# Reshaping a nanobody against the helical face of YoeB

The nanobody studied here covers a stretch of helices and the neighbouring strand edge on YoeB, a putative bacterial mRNA interferase. This surface has lysines and arginines on one side, acidic residues on the other, and small or hydrophobic side chains in between.

Target sequence: MEIVLLEQARRDRDYWKRTGNKQIMRRISALLADIVEHPFTGIGKPEPLKGPLQGKWSRRIDKEHRLVYSVANGMIYVYVFSLRFHYAR

Starting nanobody: QVQLVESGGGLVQPGGSLRLSCAASGFIFGDAAINWVRQPPGKGLEWVSGIDILLDFTTYADSVEGRFTIIRDNDKKMVYLQMTSLKTEDTAVYYCARYVSRGGRLELGHEGQGTQVTVSS

The predicted pose of the binder on its target:
Amino acid sequence: MEIVLLEQARRDRDYWKRTGNKQIMRRISALLADIVEHPFTGIGKPEPLKGPLQGKWSRRIDKEHRLVYSVANGMIYVYVFSLRFHYAR
Amino acid sequence: QVQLVESGGGLVQPGGSLRLSCAASGFIFGDAAINWVRQPPGKGLEWVSGIDILLDFTTYADSVEGRFTIIRDNDKKMVYLQMTSLKTEDTAVYYCARYVSRGGRLELGHEGQGTQVTVSS
Repeated sequence: MEIVLLEQARRDRDYWKRTGNKQIMRRISALLADIVEHPFTGIGKPEPLKGPLQGKWSRRIDKEHRLVYSVANGMIYVYVFSLRFHYAR
Repeated sequence: QVQLVESGGGLVQPGGSLRLSCAASGFIFGDAAINWVRQPPGKGLEWVSGIDILLDFTTYADSVEGRFTIIRDNDKKMVYLQMTSLKTEDTAVYYCARYVSRGGRLELGHEGQGTQVTVSS
């Protein structure tokens, strides 16, 4: 499977790189690797999302942050590495 | 069909330098996370460094930070480990590895035979 980072996911990546948070970056890297192998099972408590996010899935980065993605046509579309406290404001 | 093939090891003196190579095939290189791990004599595997090509970041174990640099060449589908200021404690077989999932756990798995680095005066 091929991974596509959408606009917000690219911004979230750049944020985490800029802060130097290597633990979160390594966690995101591990989650993406696991999604490629098993899109709907594995680490980070994969869960289907509902309502406006129906058709998307999440994996837990940590207590506060989620990786949100969808799977279609042999592609994994990554929407966010959630920064709830950062840009929910 | 995933292949990770290590090369570039050798015998060097303390303080010396060496560049290891990892030739990668059988997966999308641009999406990959590739790591170096090493096995010192009589010991288990120890993580050394990692690069996530898609996310474009590198990480290092504390013991090698400032001395080793992980580098990629997307055109050749190669990852390198540039080692400087080598110490006798760096003596090990070096492997490049990818994350693999086994029994719901994510582990670093290597496929190649590794490359021997010996640091000796």

Residues are numbered sequentially along each chain, without an antibody numbering scheme. Every structure and outcome here comes from computation, and none is measured. Each mutant is made from the baseline, the best design so far, and compared with it.

## The basic patch and the strand edge

Tryptophan in place of the binder's Asp56 is predicted to be very harmful. The aspartate forms a salt bridge with target Lys17, and its backbone hydrogen-bonds to the same residue. With tryptophan, the nanobody cannot be placed reliably, so the lost charge and the added bulk are both possible causes.

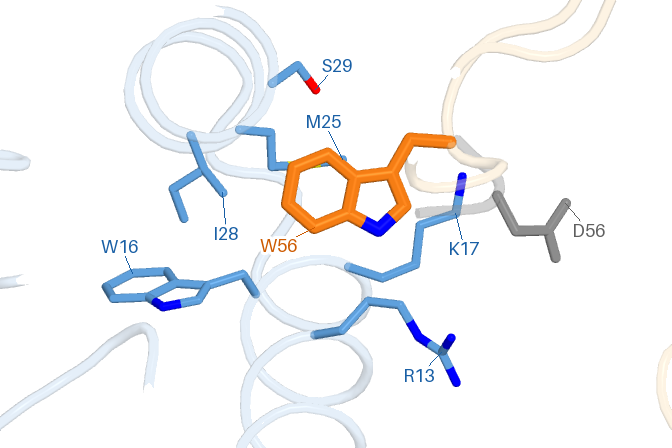
Tryptophan (new, orange) in place of Asp56 (old, gray), with target residues in blue, including Trp16, Lys17 and Met25. Throughout, dashed lines are the polar contacts of just the one model drawn; the text follows the consensus of the predictions, so the two can differ.

Glutamine in place of the binder's Thr59 is predicted to be harmless, though it brings no gain. Like threonine, it hydrogen-bonds to target Arg26 and rests against it, which may explain the tolerance. Contact with target Lys22 passes to binder Phe57, and some packing elsewhere is lost. The baseline keeps threonine.

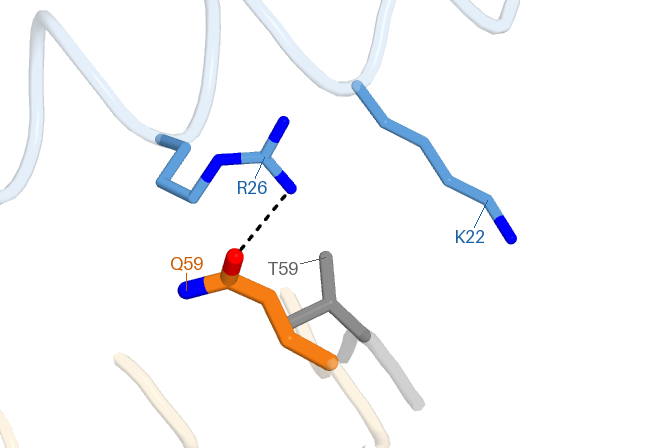
Glutamine in place of Thr59, beside target Lys22 and Arg26.

With valine in place of the binder's Asp31, the prediction is one of severe harm. Valine still touches target Ile3 but cannot make the aspartate's hydrogen bond to that residue's backbone, and binder Leu55 loses target Phe81. An exposed strand edge probably suits a polar partner better.

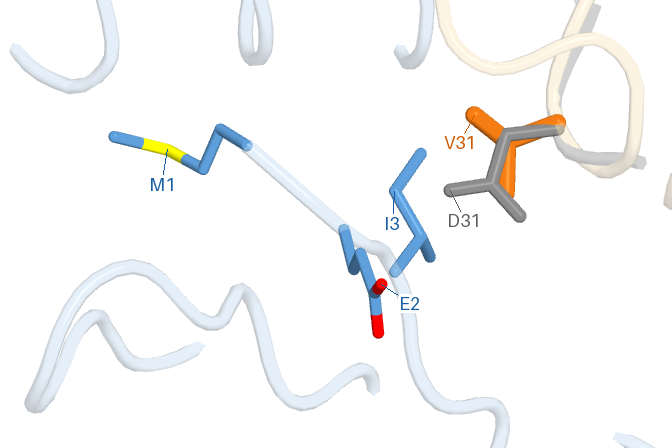
Valine in place of Asp31, with target Met1, Glu2 and Ile3.

Glycine in place of the binder's Asp56, together with isoleucine in place of Leu106, is predicted to be highly harmful. In the baseline, Asp56 pairs with target Lys17, while Leu106 lies on target Ala30, Asp34 and Ile43. The mutant has no dependable binding arrangement. Losing the salt bridge is a plausible cause, but the two replacements cannot be separated.

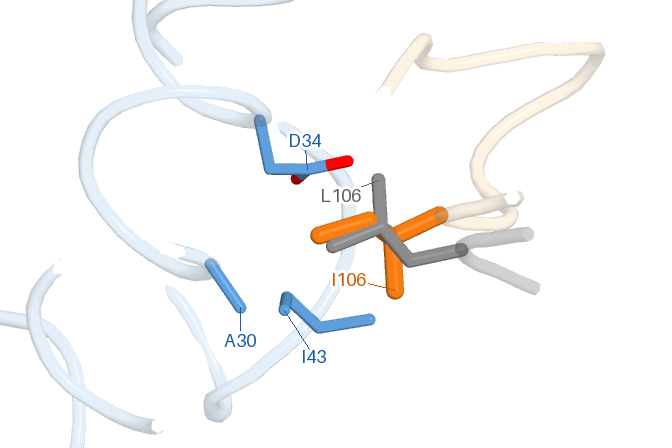
Isoleucine in place of Leu106, overlaid on the baseline pose near target Ala30, Asp34 and Ile43.

## The central helix and its borders

Tyrosine in place of the binder's Phe57 is predicted to do great harm. Phenylalanine sits against target Met25, Arg26 and Ser29. Tyrosine keeps Met25 but trades the others for Lys17, and binder Leu55 loses target Phe81. The added hydroxyl needs room and a polar partner, and may push the ring out of position.

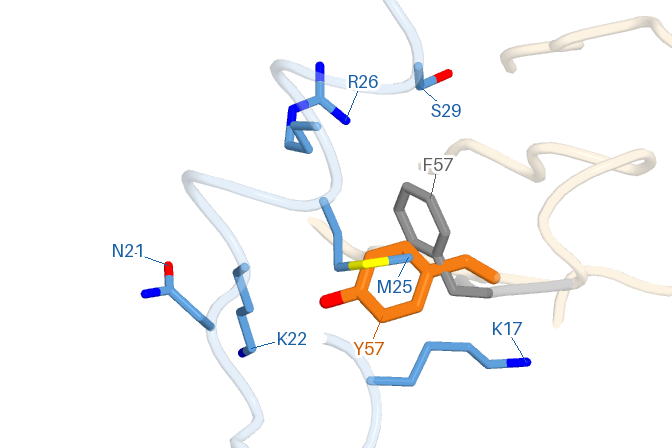
Tyrosine in place of Phe57, among target residues including Lys17, Met25, Arg26 and Ser29.

Putting tyrosine in place of the binder's Asp52 is predicted to be very harmful. The aspartate touches target Ser29 and hydrogen-bonds to it, whereas the mutant's position on the target is uncertain. The ring may not fit the interface as this baseline arranges it.

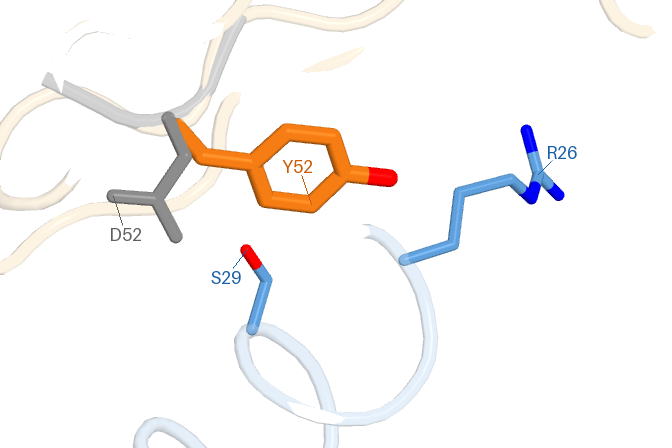
Tyrosine in place of Asp52, near target Arg26 and Ser29.

Phenylalanine in place of the binder's Asp31 is predicted to be harmful. The ring leans on target Glu2, giving up both the packing and the backbone hydrogen bond with target Ile3. As with valine, a nonpolar contact seems a poor exchange for a polar one.

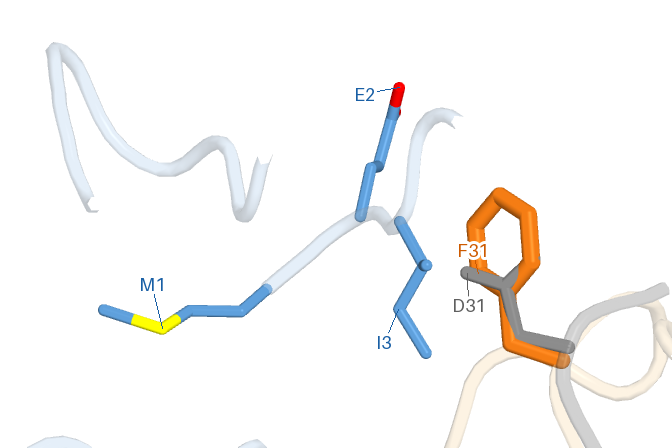
Phenylalanine in place of Asp31, with target Met1, Glu2 and Ile3.

For leucine in place of the binder's Tyr99 plus tyrosine in place of Ser101, the predicted harm is large. Tyr99 covers target Ala30 and Ala33, and Ser101 meets target His38. Alanines leave a flat patch of helix that could suit an aromatic ring, but the mutant yields no trustworthy complex, and neither replacement can be blamed alone.

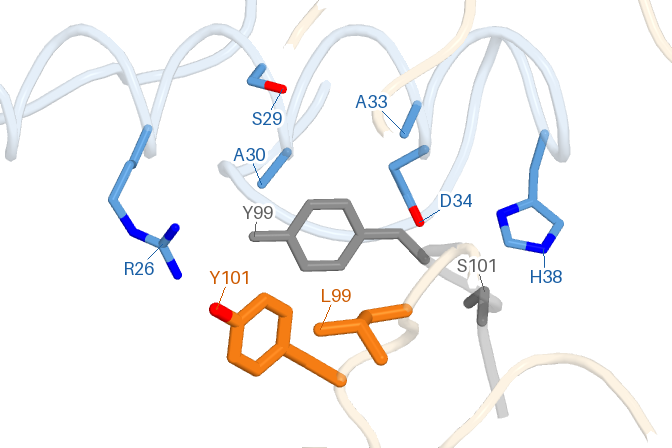
Leucine in place of Tyr99 and tyrosine in place of Ser101, overlaid on the baseline pose near target Ala30, Ala33 and His38.

## The amino terminus and the loop over Met25

Asparagine in place of the binder's Asp31 is predicted to be helpful. It stays against target Ile3, while its hydrogen bond moves from the backbone of Ile3 to that of Met1. Asparagine is about the size of aspartate but uncharged, which may ease repulsion from target Glu2, and it can donate hydrogen bonds as well as accept them. Although binder Thr59 loses its hydrogen bond to target Arg26, this mutant becomes the baseline.

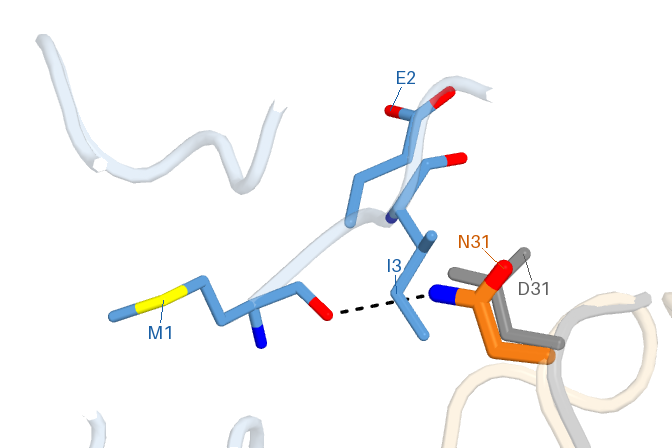
Asparagine in place of Asp31, with target Met1, Glu2 and Ile3.

Arginine in place of the binder's Gly30 and isoleucine in place of Thr58 are together predicted to be helpful. Neither old residue has a lasting contact with the target. Arg30 has none either, and Ile58 only grazes target Met25. The larger change is next door: binder Phe57 gains target Arg13 and Ile28, while binder Leu55 leaves target Met25, Ile28 and Ser29 and reaches Leu5. The benefit may come from this reseating of the loop, though neither replacement can be credited alone. Both enter the baseline.

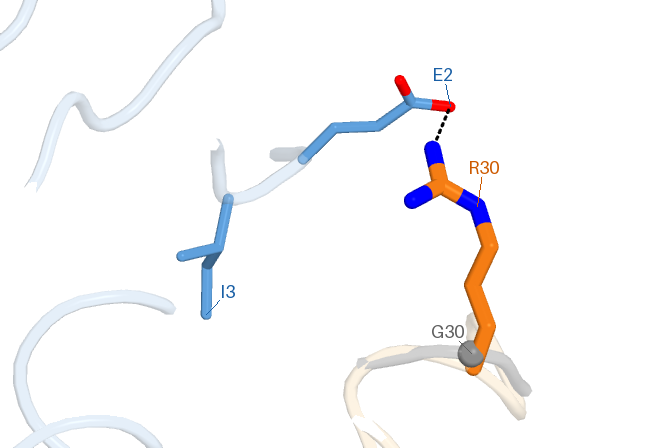
Arginine in place of Gly30, near target Glu2 and Ile3.

## The alanine patch and the rim

Valine in place of the binder's Tyr99 is predicted to be severely harmful. The tyrosine now spans target Ser29, Ala30 and Ala33, and without it the nanobody finds no convincing placement. A short, branched side chain probably cannot cover that shallow surface.

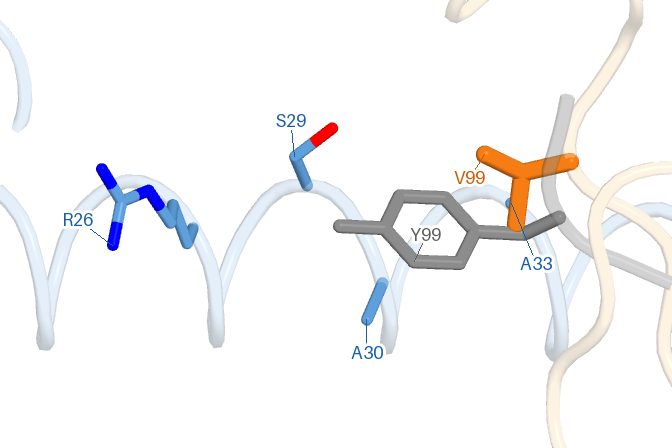
Valine in place of Tyr99, facing target Arg26, Ser29, Ala30 and Ala33.

Histidine in place of the binder's Ile28, with leucine in place of Gly104, is predicted to be neutral. The isoleucine merely brushes target Met1 and Glu2, and histidine brushes only Glu2. Leu104 does not maintain the glycine's faint contact with target Ile43. Both positions appear peripheral, and the baseline stays as it is.

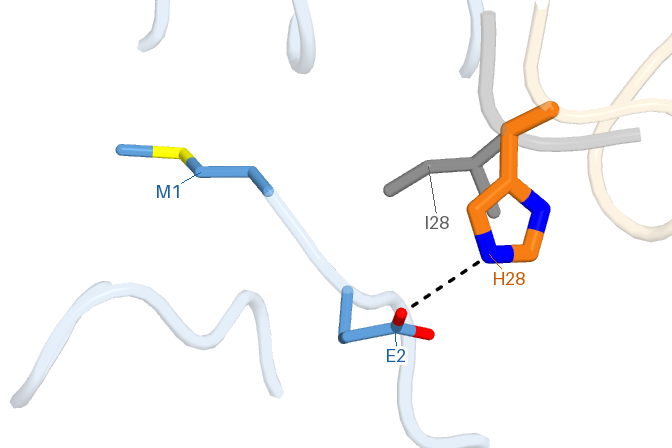
Histidine in place of binder Ile28, beside target Met1 and Glu2.

Tyrosine in place of the binder's Arg30 comes out as very harmful in the prediction. Neither residue holds a steady contact with the target, so direct contacts do not explain this. However, binder Leu55 slips from target Leu5 back to Met25, Ile28 and Ser29, and binder Phe57 loses target Arg13 and Lys17. Position 30 may therefore influence how that loop sits.

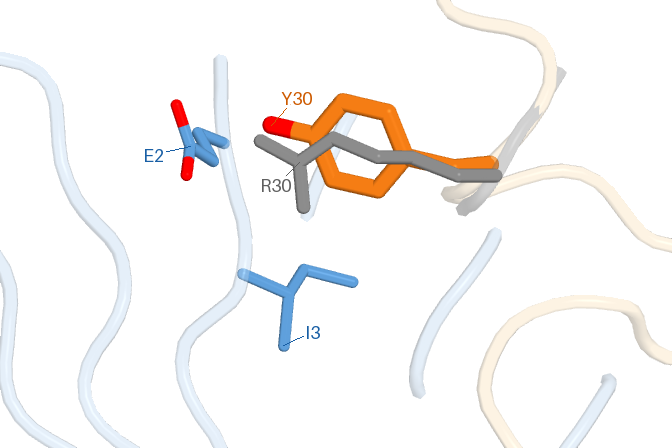
Tyrosine in place of Arg30, near target Glu2 and Ile3.

Combining proline in place of the binder's Thr59 with phenylalanine in place of Leu106 is predicted to be highly harmful. Proline gives up the threonine's packing against target Lys22 and Met25. Phe106 keeps the leucine's partners and adds target Ala33, but binder Leu55 again leaves target Leu5, and binder Phe57 leaves target Arg13. Proline may distort the strand supporting that loop, or the larger ring may tilt the nanobody.

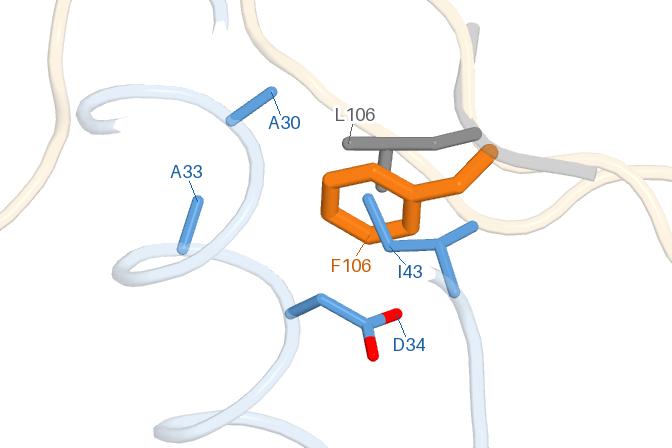
Phenylalanine in place of Leu106, with target Ala30, Ala33, Asp34 and Ile43.

## Around the target's Ser29

Tryptophan in place of the binder's own Ala33 is predicted to cause serious harm. The alanine scarcely reaches target Ser29, whereas tryptophan presses on Ser29 and Ala30. Meanwhile binder Leu55 loses target Leu5, and binder Phe57 loses target Arg13 and Ile28. The bulky ring may act as a wedge, gaining contact at its neighbours' expense.

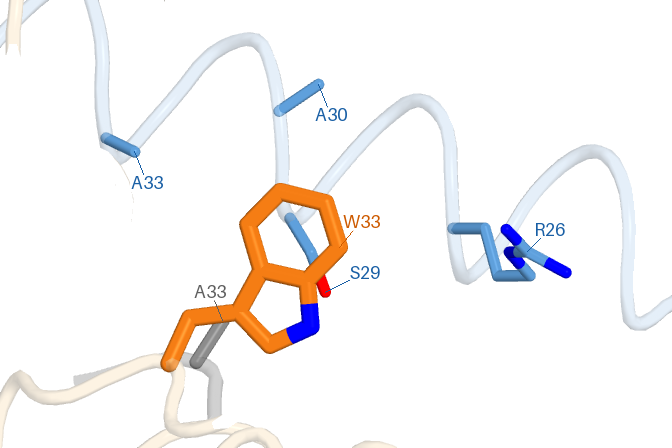
Tryptophan in place of binder Ala33, facing target Arg26, Ser29, Ala30 and Ala33.

Tyrosine in place of the binder's Asp52, tried on the current baseline, is predicted to be helpful. The hydrogen bond to target Ser29 goes, but the ring stays against that residue and extends over Leu32 and Ala33. Covering this hydrophobic surface apparently outweighs the losses, which include binder Asp56's backbone hydrogen bond to target Lys17. The same replacement is predicted to be very harmful before Asn31, Arg30 and Ile58 are present, so the reseated loop may make room for it. Tyr52 joins the baseline.

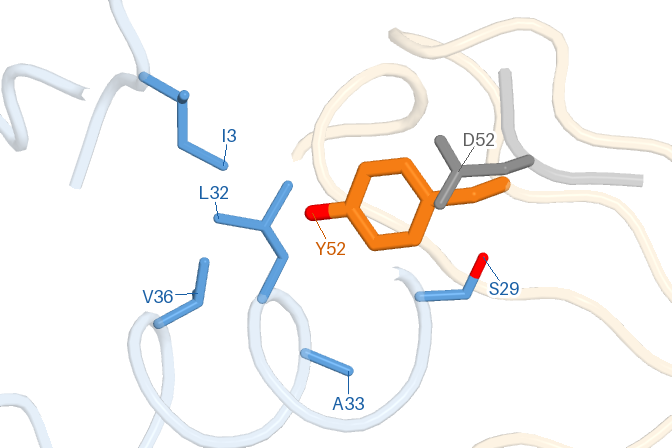
Tyrosine in place of Asp52, with target Ile3, Ser29, Leu32, Ala33 and Val36.

Valine in place of the binder's Phe57 is predicted to be very harmful. The ring lies among target Arg13, Lys17, Met25 and Ile28, and the mutant has no reliable docked position. Valine is hydrophobic too, but probably too short to fill this space. Phenylalanine stays.

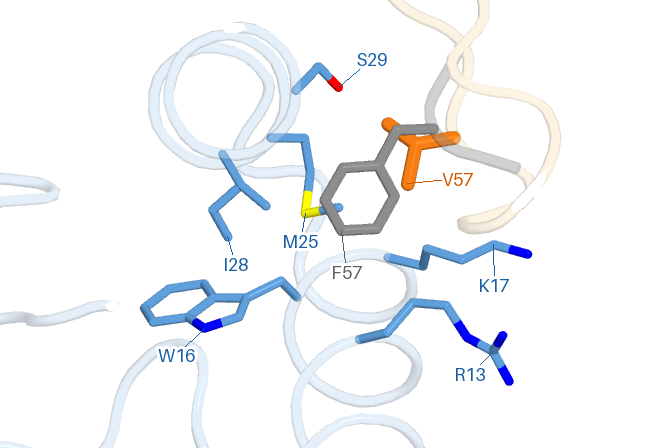
Valine in place of Phe57, among target residues including Arg13, Lys17, Met25 and Ile28.

## The interface as a whole

The best design carries Arg30, Asn31, Tyr52 and Ile58. It is predicted to be far better than the starting nanobody, and its interface is modelled with confidence.

Final nanobody: QVQLVESGGGLVQPGGSLRLSCAASGFIFRNAAINWVRQPPGKGLEWVSGIYILLDFITYADSVEGRFTIIRDNDKKMVYLQMTSLKTEDTAVYYCARYVSRGGRLELGHEGQGTQVTVSS

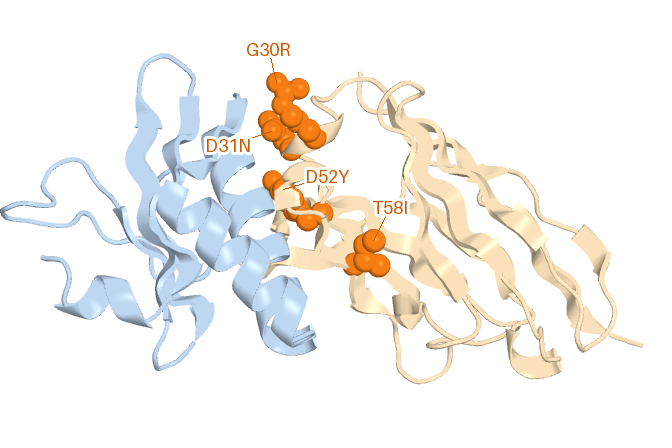
The final complex, with the target pale blue, the binder pale orange and the side chains that differ from the start as orange spheres.

At the centre, the predictions favor closely fitted hydrophobic and aromatic side chains. Binder Leu54 and Leu55 together cover target Ile3, Leu5, Leu32 and Phe81, while binder Phe57 lies against target Met25 and Ile28. Binder Tyr99 and Leu106 cover the helix around target Ala30. Binder Tyr52 adds to this packing, but is favored only in the later background, so a rejected replacement can be worth retesting.

At the edges, the predictions favor matched polar groups, notably a small, neutral hydrogen-bonding residue at binder position 31 and an acid at 56 facing target Lys17. In the final model, binder Arg30 also forms a salt bridge with target Glu2. Binder Asp62 and Glu65 pair with target Lys22, and binder Arg98 with target Glu37, though no mutant tests those three positions.

The predictions argue against hydrophobic residues at binder position 31, tyrosine at 30, great bulk at 33, and removing the charge at 56. They also disfavor shrinking the rings at 57 and 99, or adding even a hydroxyl to Phe57.